Q: What is the target?

A: It is a bleomycin resistance protein from Bacteroidota, possibly just one domain of it. The site is a stretch of beta sheet with an adjoining loop. All structures and outcomes here are computed, and none rests on a binding measurement.

Q: The target sequence is: MSQTIIPIFRIFDYPKAVEFYVNWLGFTIAWEHRFGENSPVYLEITKGDLKLHLSEHHSDATPGSKVLIDYPELESFHKELIAKNYHYMKPGFNEAFWGAWVVNVIDPFGNRLEFFQRIEKPVTP

The starting binder, a 64-residue minibinder, is: SLRERIEKNAQSFVDFIKSLGYEAEIISIKIKKDDKDKEYGLVHLKIRDSKGEVVMEGDNLRVN

In silico complex, binder last:
């Protein structure tokens, strides 16, 4: 695929965003930008091929958005999340009705991420 | 390496700014340490609009 989408999530507190996205979910901050020392921040976070932007600027996004994320080895990722013992939530590892394993998390600002891995059914011999 | 990662991520920002219709120029990159002794790049940028006028200049970009 030659074209991509970069979701922008609205955030309200940089330390809480770092705690959720970097320290717990394991994203890395690629870069962050402010127009001045006390201005709102805009940043790019990445994890493997995943890319998201987080913005303190009110005009960039409305809280409550959701993304679906196709995520290989989801059970291993889920075990990692539980082992880190994030104070505010312990997400489940569930089978969704549409044929995928899912892990749902909600950031401190109401943005939602659903990580999924499609369940492949074997062909009956 | 650290230097290559910082330059790649700084270029990612420049590419993003150019996609919005601006010109962005990296003037310098200083390697700094945060309060946990982790190294990062502090980038001095110059950004111009489509008419060539400078609309932003300063140490406004931190790159990891």
């Amino acid at each position: 695929m030659s074209q991509t989408i970069i979701p922008i999530f609205r955030i309200f507190d940089y330390p809480k965003a770092v705690e959720f996205y970097v320290n717990w979910l394991g994203f890395t901050i690629a870069w962050e930008h402010r127009f001045g020392e006390n201005s709102p921040v805009y940043l790019e976070i990445t994890k493997g091929d995943l890319k998201l932007h987080l913005s303190e600027h009110h005009s960039d996004a409305t809280p409550g958005s959701k993304v679906l994320i196709d995520y290989p080895e989801l059970e291993s990722f889920h075990k990692e999340l539980i082992a880190k013992n994030y104070h505010y939530m312990k997400p489940g590892f569930n089978e969704a009705f549409w044929g995928a394993w899912v892990v749902n998390v909600i950031d401190p600002f109401g943005n939602r991420l659903e990580f999924f891995q499609r369940i492949e059914k074997p062909v009956t011999p | 390496s650290l230097r290559e990662r910082i330059e790649k991520n700084a270029q990612s920002f420049v590419d993003f700014i150019k996609s919005l219709g601006y010109e962005a120029e990296i003037i310098s990159i200083k390697i700094k340490k945060d309060d946990k002794d982790k190294e990062y790049g502090l980038v001095h940028l110059k950004i111009r609009d489509s008419k060539g006028e400078v609309v932003m200049e300063g140490d406004n970009l931190r790159v990891n």

How do they meet?

A: The binder's first helix lies over the target's Ala30, Trp31, His33, Tyr42, Glu44 and His53. Its fourth strand and flanking loops pair with the target's backbone between Ile29 and Phe35, and its third strand also reaches Phe35.

Q: Is changing the binder's asparagine 9 to valine and phenylalanine 16 to aspartate an improvement?

A: No, it's a predicted step backward. In the first helix, Asn9 rests against target Ala30, and Phe16 against target Trp31, Tyr42 and His53. The variant cannot be placed reliably. A charge probably suits that aromatic patch poorly, though either edit could be responsible.

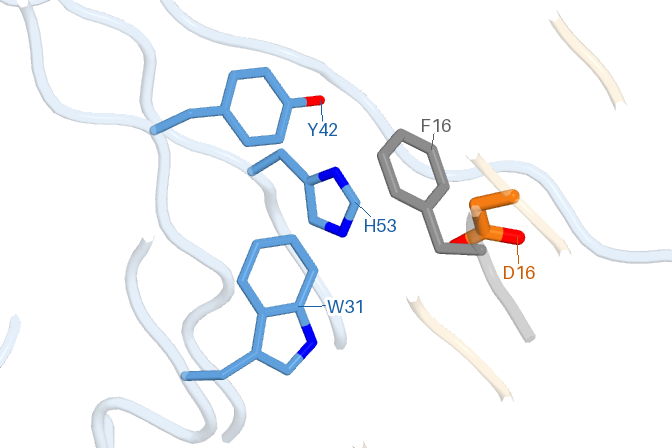
Phenylalanine 16 to aspartate near target Trp31, Tyr42 and His53, with the old side chain gray, the new one orange and target residues blue. These views use one predicted model apiece and draw its polar contacts as dashes; the text follows the consensus of the predictions, so the two can differ.

Q: Is a design with phenylalanine 13 to tyrosine and arginine 62 to lysine worth synthesizing for tighter binding?

A: Yes, it is predicted to bind better and becomes the best design so far. Tyr13, in the helix, keeps the ring contact with target Trp31 and His33. Lys62, in the fourth strand, keeps the backbone hydrogen bonding and packing with target Glu32. These unchanged contacts don't explain the gain or single out either edit.

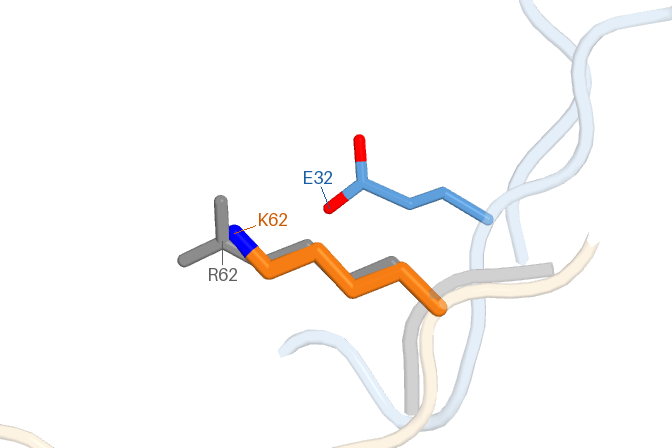
Arginine 62 to lysine beside target Glu32.

Q: Does leucine 61 to isoleucine damage the interface?

A: Yes, predicted binding suffers. Leu61 reaches from the fourth strand to target Trp31 and His33, and with isoleucine the binder's position becomes uncertain. Both are hydrophobic, but isoleucine branches closer to the backbone, so shape probably matters here.

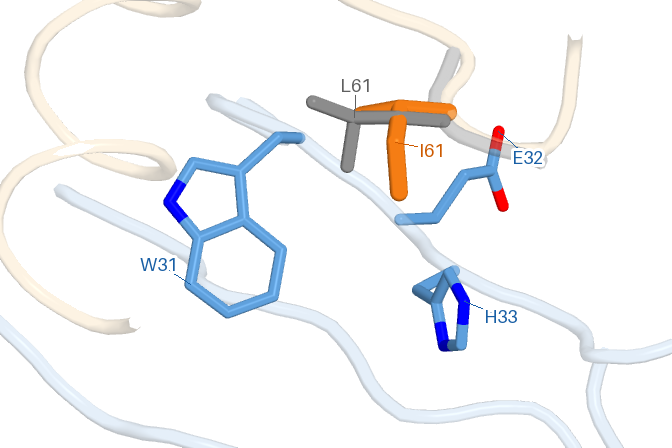
Leucine 61 to isoleucine near target Trp31, Glu32 and His33.

Q: Do leucine 61 to arginine and asparagine 64 to glutamate improve on the best design so far?

A: No, the prediction is a step backward, with no dependable placement. Arginine replaces the snug leucine with a long, charged chain. Asn64, the binder's last residue, hydrogen-bonds to the backbone of target Ile29 and Ala30, and glutamate there may bring an acid near target Glu32. Either could hurt.

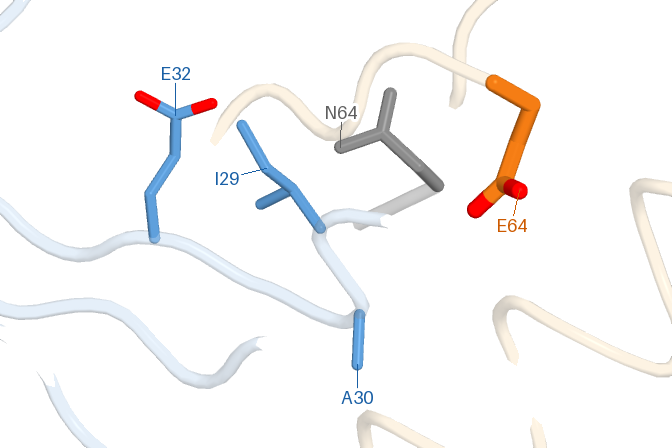
Asparagine 64 to glutamate, overlaid on the earlier design's pose, near target Ile29, Ala30 and Glu32.

Q: Would lysine 62 to asparagine be worth making?

A: No, it is expected to bind worse. Lys62 lies along target Glu32, while the variant has no clear docking position. Asparagine could make the same backbone bonds, so the loss may reflect its shorter reach and lack of positive charge.

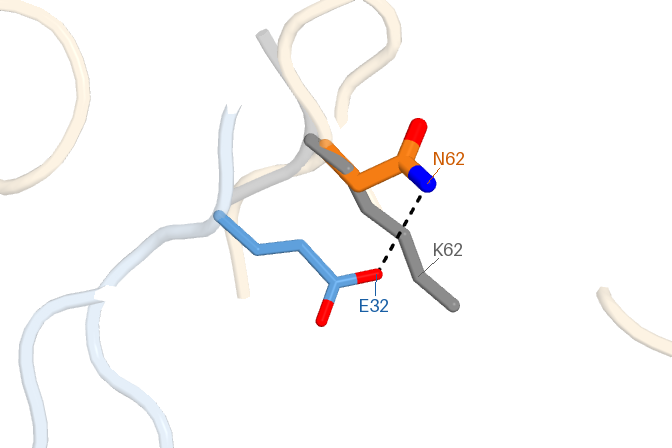
Lysine 62 to asparagine beside target Glu32.

Q: Does methionine 56 to glutamate harm the interface?

A: No, it benefits predicted binding and is carried forward. Met56, in the third strand, leans on target His33 and Phe35. Glu56 still meets Phe35 and hydrogen-bonds to His33, and this polar partner for the histidine plausibly explains the gain. Binder Tyr13 also gains a hydrogen bond to His33, while binder Asn60 loses one to the backbone of target Arg34 but settles against Arg34 and Phe35.

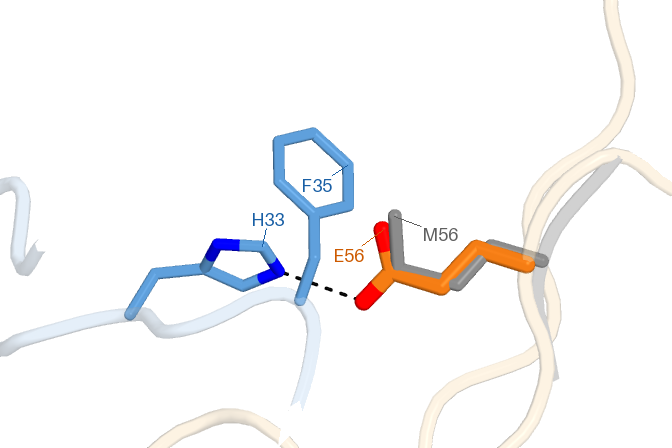
Methionine 56 to glutamate near target His33 and Phe35.

Q: Are lysine 62 to arginine and valine 63 to threonine an improvement?

A: No, they are predicted to be on par, and neither is kept. Arg62, also long and positive, meets target Glu32 as lysine does. Its neighbor at 63 only grazes target Ala30 and Trp31, whether valine or threonine.

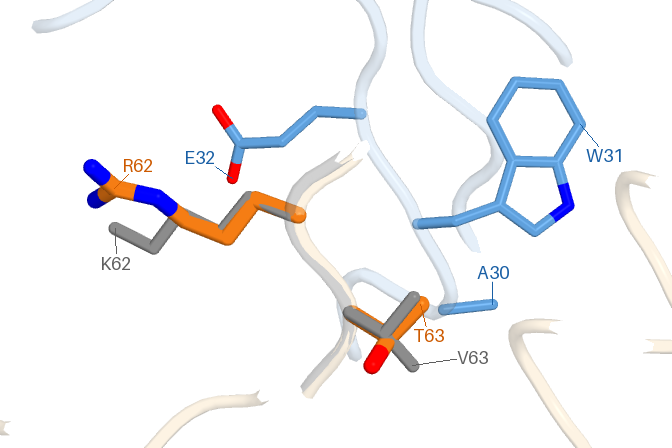
Lysine 62 to arginine and valine 63 to threonine near target Ala30, Trp31 and Glu32.

Q: Is a design with tyrosine 13 to lysine and phenylalanine 16 to glutamine worth synthesizing?

A: No, it is predicted to bind far worse. The helix loses both rings that cover target Trp31, His33, Tyr42 and His53, and no reliable arrangement emerges. Flexible polar chains probably cover this surface poorly, though the two effects can't be separated.

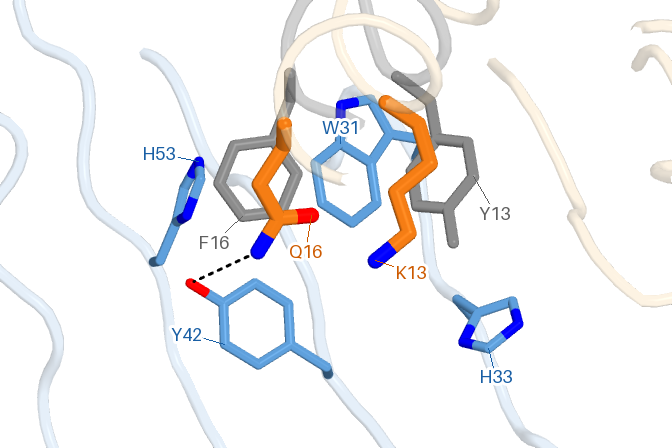
Phenylalanine 16 to glutamine and tyrosine 13 to lysine near target Trp31, His33, Tyr42 and His53.

Q: Does glutamate 39 to proline damage the interface?

A: No, predicted binding holds about level, and the edit isn't kept. This position in the second strand has no lasting contact with the target as either residue.

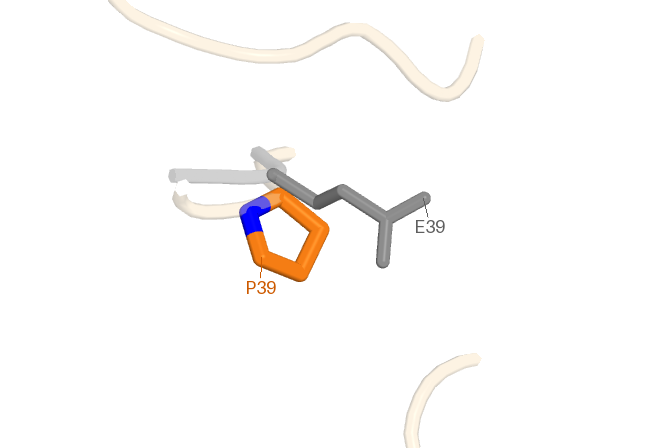
Glutamate 39 to proline, with no target residue close enough to draw.

Q: Is lysine 62 to histidine an improvement?

A: No, it's a computed step backward. His62 retains the backbone bonding and packing with target Glu32, so the contacts alone don't explain it. Like asparagine, histidine is shorter than lysine and mostly uncharged, which may make it a poorer neighbor for an acid.

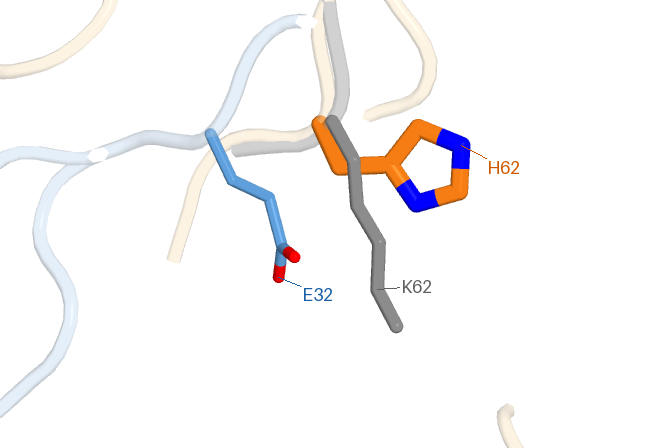
Lysine 62 to histidine beside target Glu32.

Q: Would it be worth making tyrosine 13 to lysine, phenylalanine 16 to leucine, asparagine 60 to glutamate and asparagine 64 to tyrosine together?

A: No, expected binding is far worse, and the binder's placement is uncertain. Both helix rings go again. So do Asn60, the loop residue nestled against target His33, Arg34 and Phe35, and Asn64, which pairs with target Ala30. With so much disturbed, no single edit can be blamed.

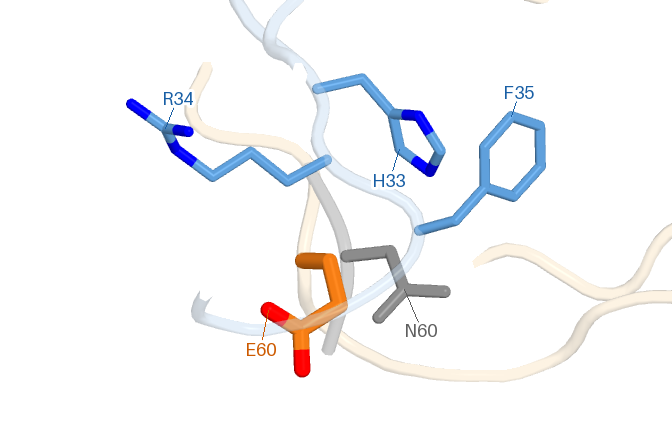
Asparagine 60 to glutamate near target His33, Arg34 and Phe35.

Q: Do glutamate 56 to alanine and lysine 62 to valine harm the interface?

A: Yes, predicted binding suffers badly, with no trustworthy docking. Alanine cannot make Glu56's hydrogen bond to target His33, and valine offers target Glu32 neither length nor charge. Both losses may contribute.

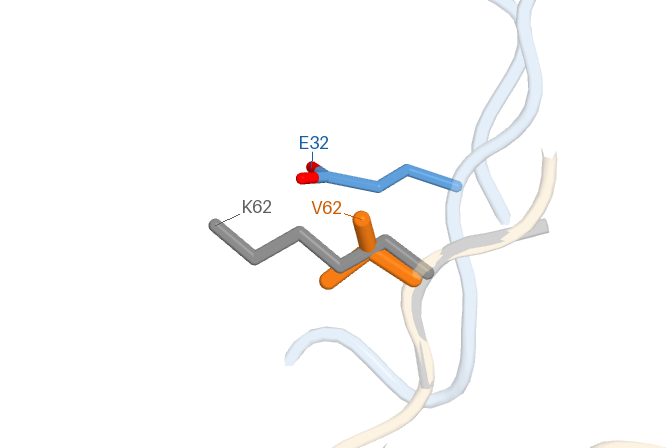
Lysine 62 to valine beside target Glu32.

Q: Is a design with alanine 10 to leucine, lysine 38 to arginine, glutamate 39 to proline and leucine 42 to glutamine an improvement?

A: Yes, a large predicted improvement, and it becomes the best design so far. The contacts don't explain it. Position 10 in the helix and the others in the second strand never steadily touch the target, and binder Tyr13 even loses its hydrogen bond to target His33. The edits might steady the binder's own fold. Pro39 alone made little difference, so the others or the combination probably matter.

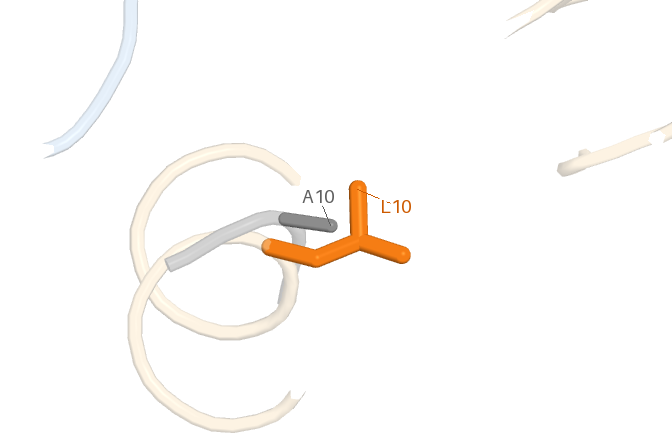
Alanine 10 to leucine, with no target residue close enough to draw.

Q: Are glutamate 56 to aspartate and asparagine 64 to aspartate worth synthesizing together?

A: No, the pair is predicted to bind worse. Asp56 preserves the contacts with target His33 and Phe35. Asp64 keeps the backbone pairing with target Ala30 and now touches Ile29, but sits near the like charge of target Glu32. Repulsion is a plausible cause, though the shorter chain at 56 may also matter.

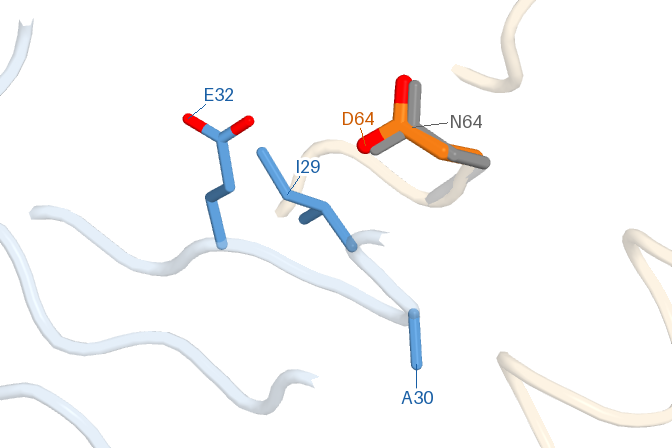
Asparagine 64 to aspartate near target Ile29, Ala30 and Glu32.

Q: Do serine 12 to glutamate, tyrosine 13 to phenylalanine, phenylalanine 16 to tryptophan and lysine 62 to arginine damage the interface?

A: Yes, computed binding suffers greatly. Ser12, in the helix, hydrogen-bonds to target Glu44, whereas Glu12 puts a negative charge beside it. Phe13 and Trp16 keep their aromatic partners, and binder Asn60 trades contact with target His33 for a hydrogen bond to the backbone of Phe35. New salt bridges, from Glu12 to target Lys51 and Arg62 to target Glu32, don't compensate. Repulsion at 12 or extra bulk at 16 could be responsible.

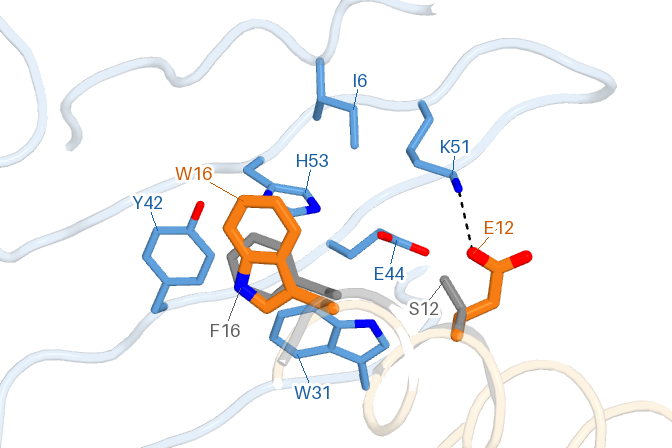
Phenylalanine 16 to tryptophan and serine 12 to glutamate near target Ile6, Trp31, Tyr42, Glu44, Lys51 and His53.

Q: Are serine 12 to histidine and valine 63 to methionine an improvement?

A: No, they are a large predicted step backward. His12 loses the hydrogen bond and only brushes target Glu44 and Lys51. Met63 now presses against target Trp31, binder Asn9 bonds to the backbone of target Ala30, and binder Asn64 touches target Ile29, all without rescuing the design. Both designs that replace Ser12 fare badly, suggesting its small hydroxyl side chain matters, though neither isolates it.

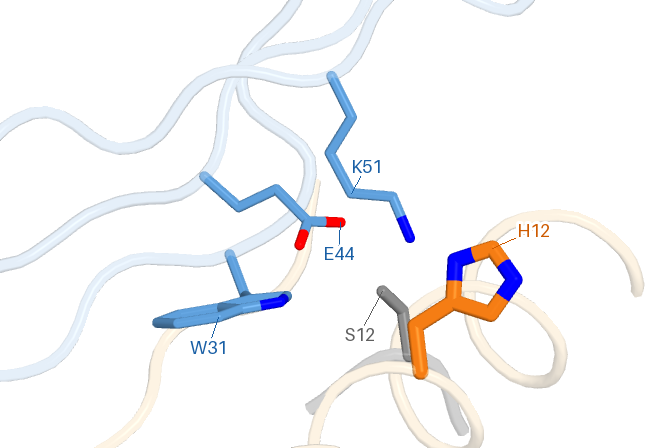
Serine 12 to histidine near target Trp31, Glu44 and Lys51.

Q: Is phenylalanine 16 to glycine worth making?

A: No, it is expected to bind worse. Without a side chain, the position loses its hold on target Trp31, Tyr42 and His53. This lone edit supports the ring's value, though glycine may also loosen the helix.

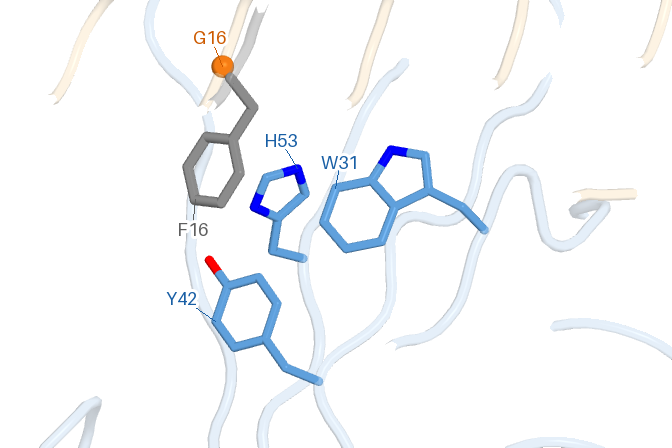
Phenylalanine 16 to glycine near target Trp31, Tyr42 and His53.

Q: Which design is best overall?

A: It is the one carrying Leu10, Tyr13, Arg38, Pro39, Gln42, Glu56 and Lys62. It is predicted to bind far better than the start, with a confidently modelled interface.

Its sequence is: SLRERIEKNLQSYVDFIKSLGYEAEIISIKIKKDDKDRPYGQVHLKIRDSKGEVVEEGDNLKVN

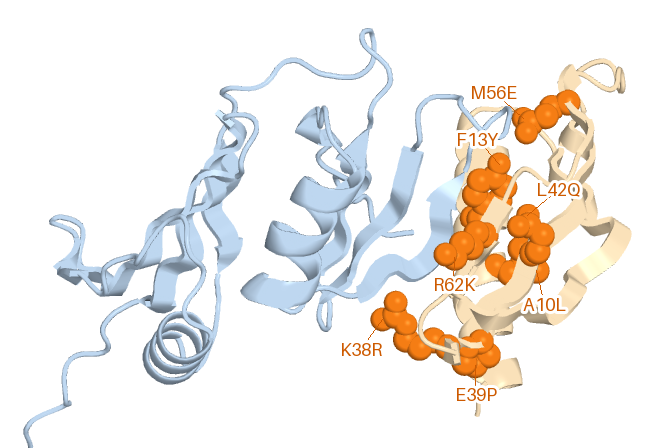
The whole final complex, with the target pale blue, the binder pale orange and side chains that differ from the start as orange spheres.

Q: What does this target want from a binder?

A: The predictions favor covering the target's Trp31, His33, Tyr42 and His53 with an aromatic ring at binder position 13, phenylalanine at 16 and leucine at 61. Around that core, they favor serine at 12 for target Glu44, glutamate at 56 for target His33, and lysine or arginine at 62 beside target Glu32. Binder Asn60, Lys62 and Asn64 pair with the target's backbone and Asn9 rests on target Ala30, though none of these asparagines is tested alone. Positions away from the interface can also matter greatly.

The predictions argue against removing the helix rings, replacing Leu61 even with isoleucine, and putting a short, uncharged residue at 62. Less certainly, they disfavor acids at 12 and 64, where the target's own glutamates are close.